A tyrosine on a loop, with many glutamates across the surrounding surface, marks the site on this target, a lipoyl-binding domain-containing protein from Paenibacillus. The binder is a helical minibinder of 71 residues.

Target sequence: MKMELMEIKTLIAEGYERTAKVFIPGKNKSLWCHFIQHDEYIEAGKESAKLKKGDRIGGKFSIQLVTIFTLLDNAETPGFTQPINESPHIVAAGEVKEIIDEYSCLCDFGWLGEAVPVEFEDSVTIKPGTKIKVRGSLELELD

Starting binder: MTKRERQDAVAEELLEELREFLREHPNASLEAQRGVAHALLDTWEGIFGKGLRAQEVMKQLFRVLAAFNRQ

The two are predicted to dock like this:
Amino acid sequence: MKMELMEIKTLIAEGYERTAKVFIPGKNKSLWCHFIQHDEYIEAGKESAKLKKGDRIGGKFSIQLVTIFTLLDNAETPGFTQPINESPHIVAAGEVKEIIDEYSCLCDFGWLGEAVPVEFEDSVTIKPGTKIKVRGSLELELD
Amino acid sequence: MTKRERQDAVAEELLEELREFLREHPNASLEAQRGVAHALLDTWEGIFGKGLRAQEVMKQLFRVLAAFNRQ
């Protein structure tokens, strides 16, 4: 999984949860993602003391909490949408490149990433080369 | 029992251990709480390894901590 370097454009924080809009300079694109900030608990209505708009961070993306997916024909172009503002929810279309186990695979989703891990909530039977659309949460594992 | 079912069953046991710790130590510092959560995660990872499911277990543990501290 490739490390991404990014800048925080918006940070929504509560408890240990963080939902962030991040800008990826190398791709000139922005995304909404979710992560846990394990070293900072934030009370409702307070702001993070450790992360703020403008901070540069590094991490690895994955798509998790996938309960539903659709097999696609060859006409579908790789890509994604995030139809819900201020949410890590993502709908991504792409190709299965490698099977990790019966619950996870690496997928090529175009500029989002060529080898993005995808974790399903139930076991799946899919093969490399399968065209797939998944709905899940864009998760960030901080470096 | 499937691997996922075993993974989830052990995770639930560890989450209950965390809840019990919090009940027995209601004045535990945030640092102590995080220390216990990390130790439980290390236990789960020792059995099943690191990866995406381990990240999910970590999130569940920290959500238990957050719920406790909102009270």

All structures and binding changes here come from computer modelling, with nothing measured. Each variant is built on the best design so far, called the parent, and compared with it. Edits always refer to the binder.

## Positions 62 and 70

What happens with F62L and R70H? On the binder's third helix, Phe62 rests against the target's Tyr16, Ile36 and His38, while Arg70 only grazes the target's Glu14 and Tyr41. The variant is predicted to bind far worse, and the model finds no reliable placement for it. Losing the broad phenyl ring is a plausible cause, though this pair cannot separate the edits.

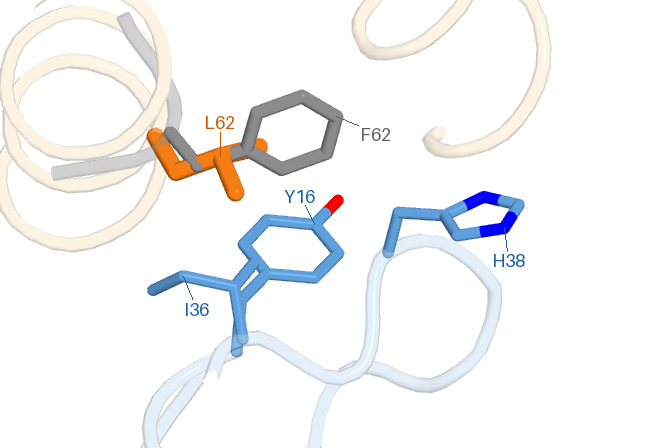
F62L beside the target's Tyr16, Ile36 and His38, with the old side chain gray, the new one orange and target residues blue. Each close-up shows one of several predicted models, with close polar atoms joined by dashes; the description keeps to bonds found in a majority of the models.

## Positions 34, 38 and 44

How do R34Q, H38L and W44Y fare on the second helix? Arg34 hydrogen-bonds to the target's Tyr16 and lies against it and Asp39. The binder's His38 meets the target's His38, and Trp44 has no lasting partner. This variant outperforms the parent in silico, and all three edits carry forward. Gln34 and Leu38 keep the same partners and Tyr44 still has none, so the contacts leave the gain unexplained.

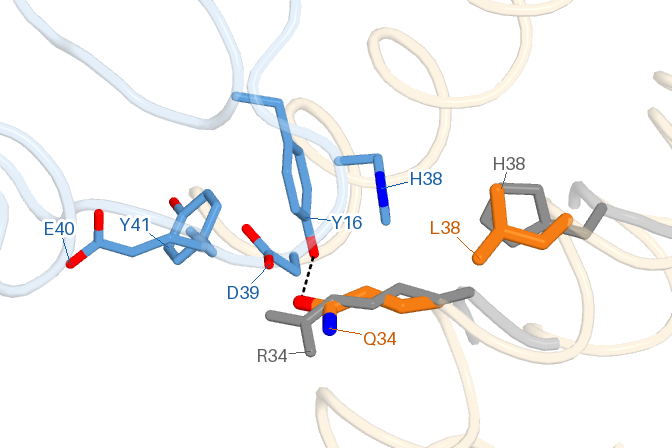
R34Q and H38L near the target's Tyr16, His38 and Asp39.

## Positions 53 and 63

What if lysine replaces arginine in R53K and R63K? In the current parent, these third-helix arginines form salt bridges with the target's Glu119 and Glu17, respectively. The swap is computed to be highly unfavorable, leaving the binding arrangement uncertain. Lysine keeps the charge, so arginine's longer reach and forked hydrogen-bonding tip may matter at one or both positions.

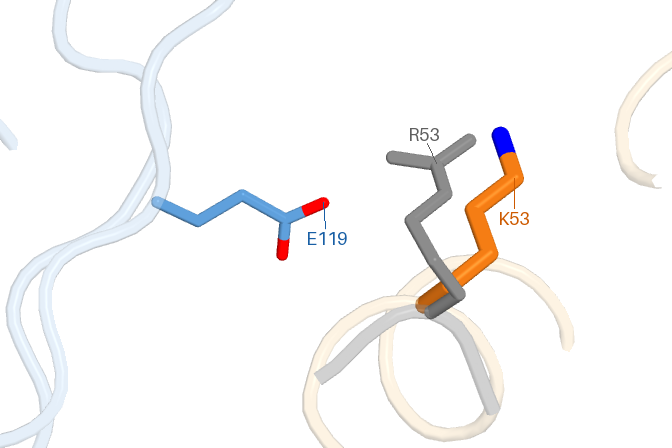
R53K beside the target's Glu119.

## Positions 52, 56 and 65

What comes of L52Q, E56L and L65A? Along the third helix, Leu52 nestles against the target's Gln64, Pro117 and Glu119, Glu56 brushes its Gln64, and Leu65 leans on its Tyr16. The variant underperforms in silico. Gln52 retains only Pro117, Leu56 has no steady partner, and Ala65 hardly reaches Tyr16. The binder's Gln55 also loses its hydrogen bond to the target's Glu141. Thinner packing at both ends of the helix probably contributes.

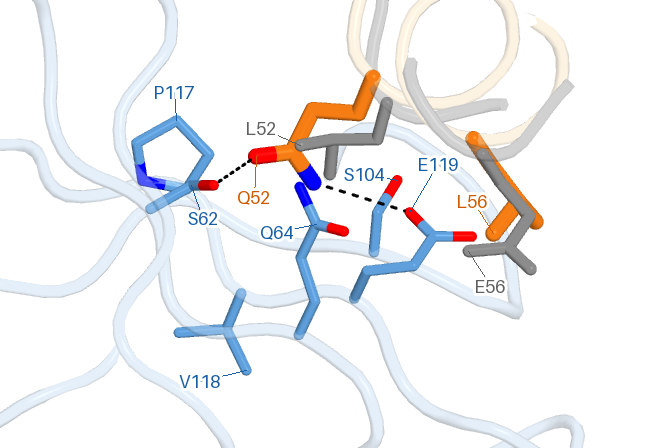
L52Q and E56L near the target's Gln64, Pro117 and Glu119.

## Position 30

What does L30E do on its own? Leu30, on the second helix, sits against the target's Tyr41. Predicted binding is worse. Glu30 scarcely meets that ring, and its negative charge is probably a poor match for a loop that already carries the target's Asp39, Glu40 and Glu43.

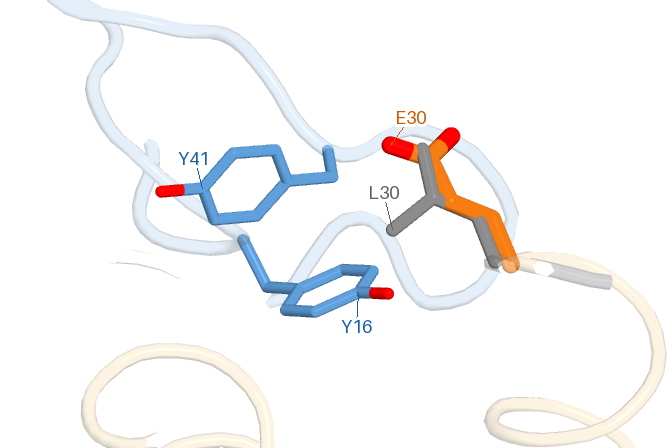
L30E near the target's Tyr16 and Tyr41.

## Positions 4, 38 and 63

How does the binder respond to R4Y, L38Y and R63K? Arg4, on the first helix, lies against the target's Tyr103 and pairs with its Glu119. Leu38 touches the target's His38, and Arg63 pairs with its Glu17. The combination is computed to be very unfavorable, and no trustworthy complex emerges. Lost charge at position 4, added bulk at 38 or shorter reach at 63 could each be responsible.

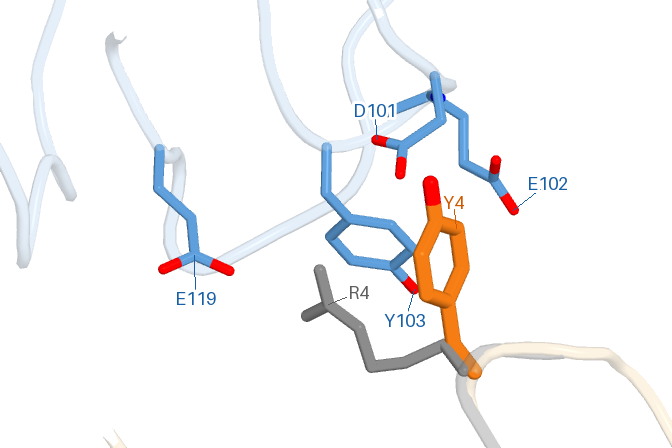
R4Y, overlaid on the parent's pose, near the target's Asp101, Tyr103 and Glu119.

## Position 62

What is the effect of F62L alone? Phe62 spans the target's Tyr16, Ile36 and His38. The variant is predicted to bind far worse, with no dependable placement. This time the loss belongs to a single edit. Leucine is also hydrophobic, which suggests that this patch needs the size and flat face of an aromatic ring.

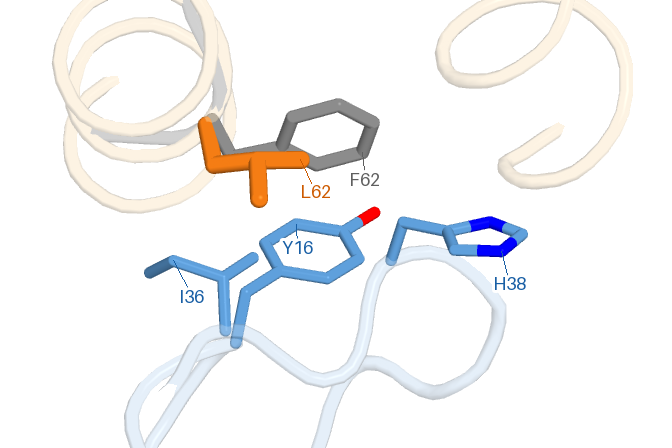
F62L, overlaid on the parent's pose, among the target's Tyr16, Ile36 and His38.

## Position 53

Where does R53M lead? Arg53 forms a salt bridge with the target's Glu119. The edit is computed to be unfavorable. Methionine is long but neutral and only skims Glu119, so the lost charge pairing is the likely cost. The earlier variant with lysine here fared worse still, but it also altered position 63.

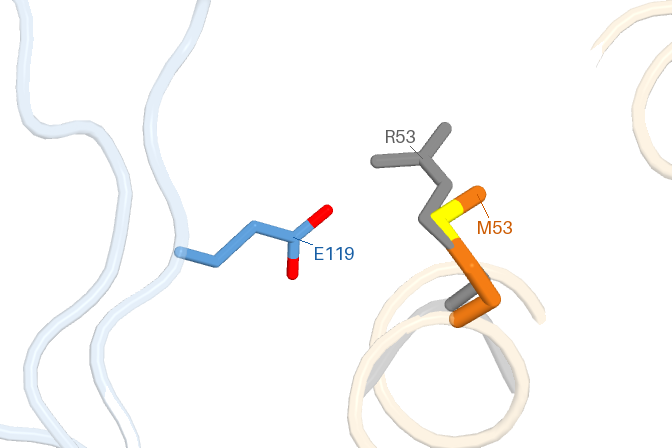
R53M beside the target's Glu119.

## Positions 34 and 66

What follows from Q34L and A66R? Gln34 hydrogen-bonds to the target's Tyr16 and touches its Asp39, while Ala66, late in the third helix, lies at the fringe of the target's Tyr16 and Tyr41. The pair underperforms badly in silico, and its position on the target is unresolved. Leucine's side chain cannot make the hydrogen bond, and arginine may crowd the tyrosines.

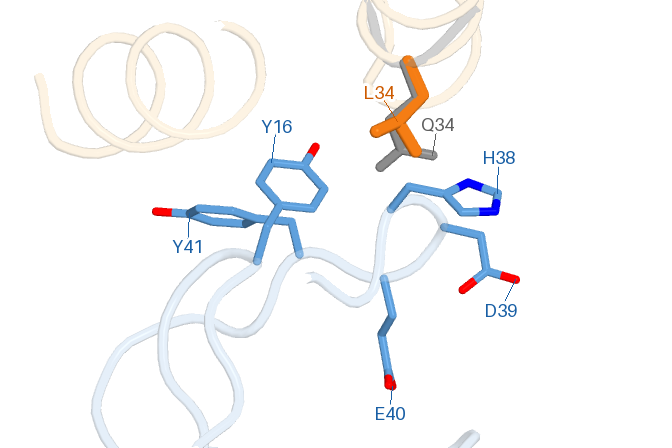
Q34L, overlaid on the parent's pose, near the target's Tyr16, His38 and Asp39.

## Positions 65 and 66

How do the neighboring edits L65E and A66Y turn out? Leu65 rests on the target's Tyr16, and Ala66 lightly touches that ring and the target's Tyr41. Binding is predicted to be much worse, without a credible docked structure. Glutamate puts charge where a nonpolar contact was, and tyrosine, like arginine before it, may be too large for position 66.

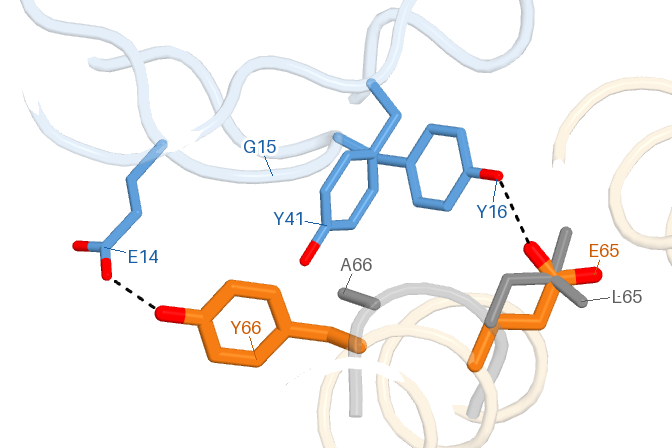
L65E and A66Y near the target's Glu14, Tyr16 and Tyr41.

## Positions 65 and 70

What about L65I with R70N? Leu65 lies against the target's Tyr16, and Arg70, near the binder's end, makes only glancing contact with the target's Glu14 and Tyr41. The result is computed to be strongly unfavorable, with no settled placement. The contacts do not explain so large a drop. Isoleucine's branching near the backbone may disturb the fit, or Arg70's charge may help from a distance.

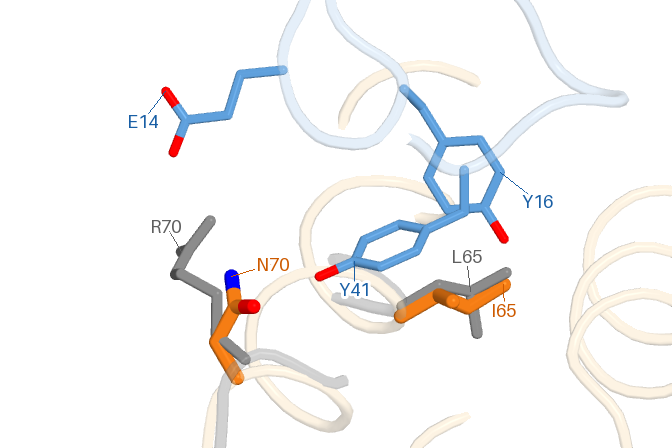
L65I and R70N, overlaid on the parent's pose, near the target's Glu14, Tyr16 and Tyr41.

## Positions 62 and 65

What do F62L and L65R do together? Both original residues touch the target's Tyr16, and Phe62 also reaches its Ile36 and His38. The variant greatly underperforms the parent in silico and cannot be placed with confidence. F62L alone was similarly costly, so all this shows about Arg65 is that it offers no rescue.

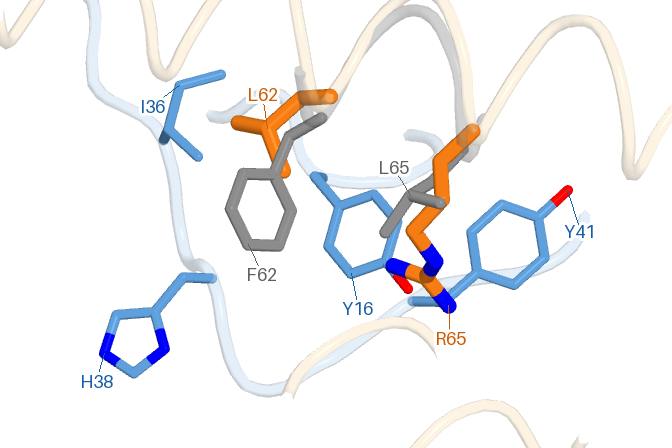
F62L and L65R, overlaid on the parent's pose, near the target's Tyr16, Ile36 and His38.

## Positions 30 and 52

How does L30G combine with L52K? Leu30 contacts the target's Tyr41, and Leu52 covers its Gln64, Pro117 and Glu119. This design is predicted to bind much worse, and its docking is uncertain. Glycine removes a side chain and may loosen the helix, while lysine brings charge against the nonpolar ring of Pro117. Either could account for the loss.

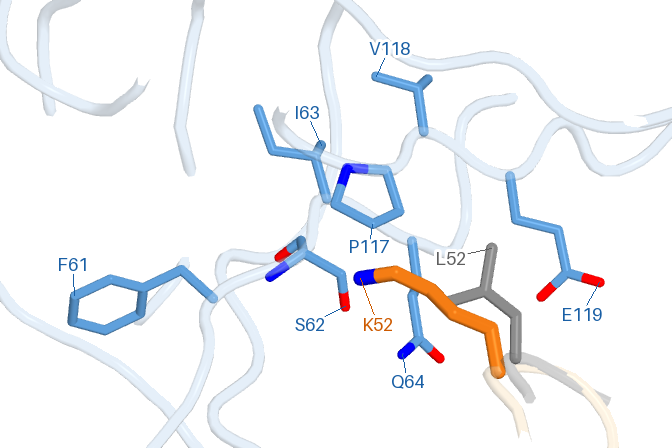
L52K, overlaid on the parent's pose, near the target's Gln64, Pro117 and Glu119.

## Positions 30 and 58

What changes with L30R and M58K? Leu30 sits against the target's Tyr41, and Met58, midway along the third helix, against its Ile36. The pair is computed to be favorable and joins the parent. Arg30 keeps Tyr41 and adds a salt bridge to the target's Glu43, while Lys58 keeps Ile36 and adds one to its Glu141. The binder's Gln55 gives up its hydrogen bond to Glu141. Both new side chains seem to pack with their stems and pair with their tips, though neither is tested alone.

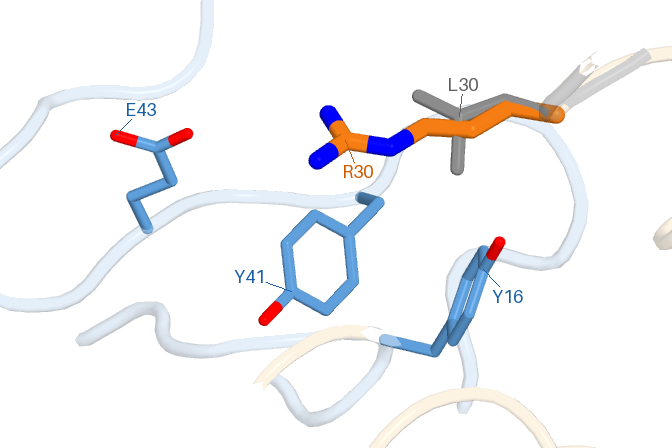
L30R near the target's Tyr16, Tyr41 and Glu43.

## Positions 34, 52 and 55

How do Q34N, L52Q and Q55S play out? Gln34 hydrogen-bonds to the target's Tyr16, Leu52 rests on its Gln64, Pro117 and Glu119, and Gln55 hydrogen-bonds to its Gln64 and touches its Glu141. Predicted binding is far worse. The shorter Asn34 leaves Tyr16 and Asp39 for the backbone of the target's His38, and Ser55 keeps Gln64 but loses Glu141. Gln52 holds its packing and adds hydrogen bonds to the target's Ser62 and Gln64, and the binder's Lys59 now touches the target's His34. The new contacts apparently do not make up for those lost.

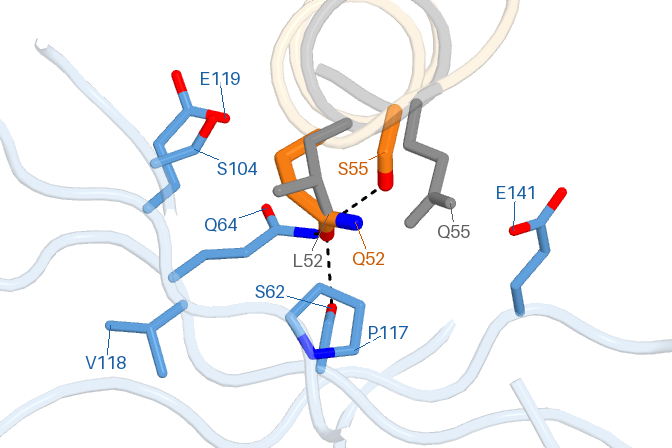
L52Q and Q55S near the target's Ser62, Gln64, Pro117 and Glu141.

## Position 56

What does E56R bring? Glu56, on the third helix, only brushes the target's Gln64 and Leu65. The variant is predicted to bind better and becomes the parent. Arg56 forms a salt bridge with the target's Glu121. Reversing the charge probably both relieves repulsion from the acidic surface and puts a marginal position to use.

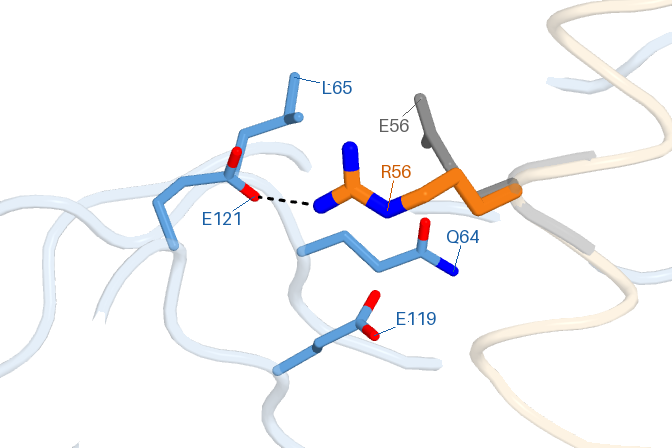
E56R near the target's Gln64, Glu119 and Glu121.

## Positions 30 and 65

What results from R30W and L65M? Arg30 lies against the target's Tyr41 and pairs with its Glu43, while Leu65 touches its Tyr16. In silico, the variant underperforms the parent. Trp30 loses both partners and merely grazes Tyr16, whereas Met65 still rests on that ring. This points toward position 30, although a cost from methionine cannot be excluded.

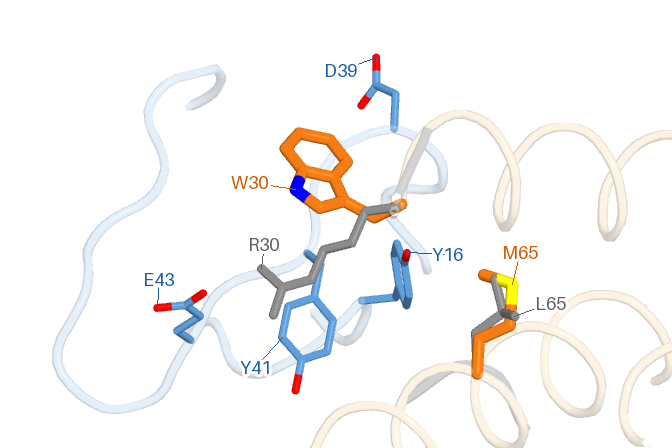
R30W and L65M near the target's Tyr16, Tyr41 and Glu43.

## The resulting design

The best design carries L30R, R34Q, H38L, W44Y, E56R and M58K. It is predicted to bind far better than the starting binder, with a confidently modelled interface.

Final binder: MTKRERQDAVAEELLEELREFLREHPNASREAQQGVALALLDTYEGIFGKGLRAQRVKKQLFRVLAAFNRQ

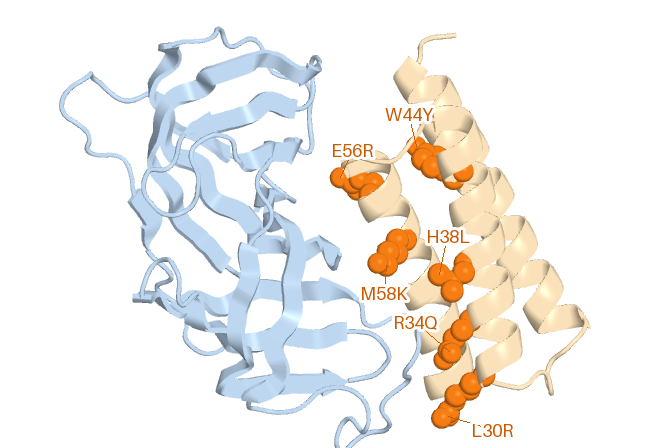
The whole final complex, with the target pale blue, the binder pale orange and side chains that differ from the start as orange spheres.

The predictions favor close packing around the target's Tyr16. The clearest need is an aromatic ring at binder position 62, covering Tyr16, Ile36 and His38. On evidence from combined edits, they also favor glutamine at 34 for its hydrogen bond to Tyr16, leucine at 65 against that ring, a small residue at 66, and leucine at 52 against the target's Pro117.

Around this core, the model prefers long, positive side chains that reach the target's acids. Single edits support Arg53 with Glu119 and Arg56 with Glu121. The final interface also pairs the binder's Arg4, Arg30, Lys58, Lys59 and Arg63 with the target's Asp101, Glu43, Glu141, Glu139 and Glu17, respectively.

The predictions advise against shrinking Phe62, placing glutamate at 30 or 56, and neutralizing Arg53. Even conservative swaps deserve caution, since variants that trade arginine for lysine or shorten Gln34 and Gln55 are predicted to bind far worse.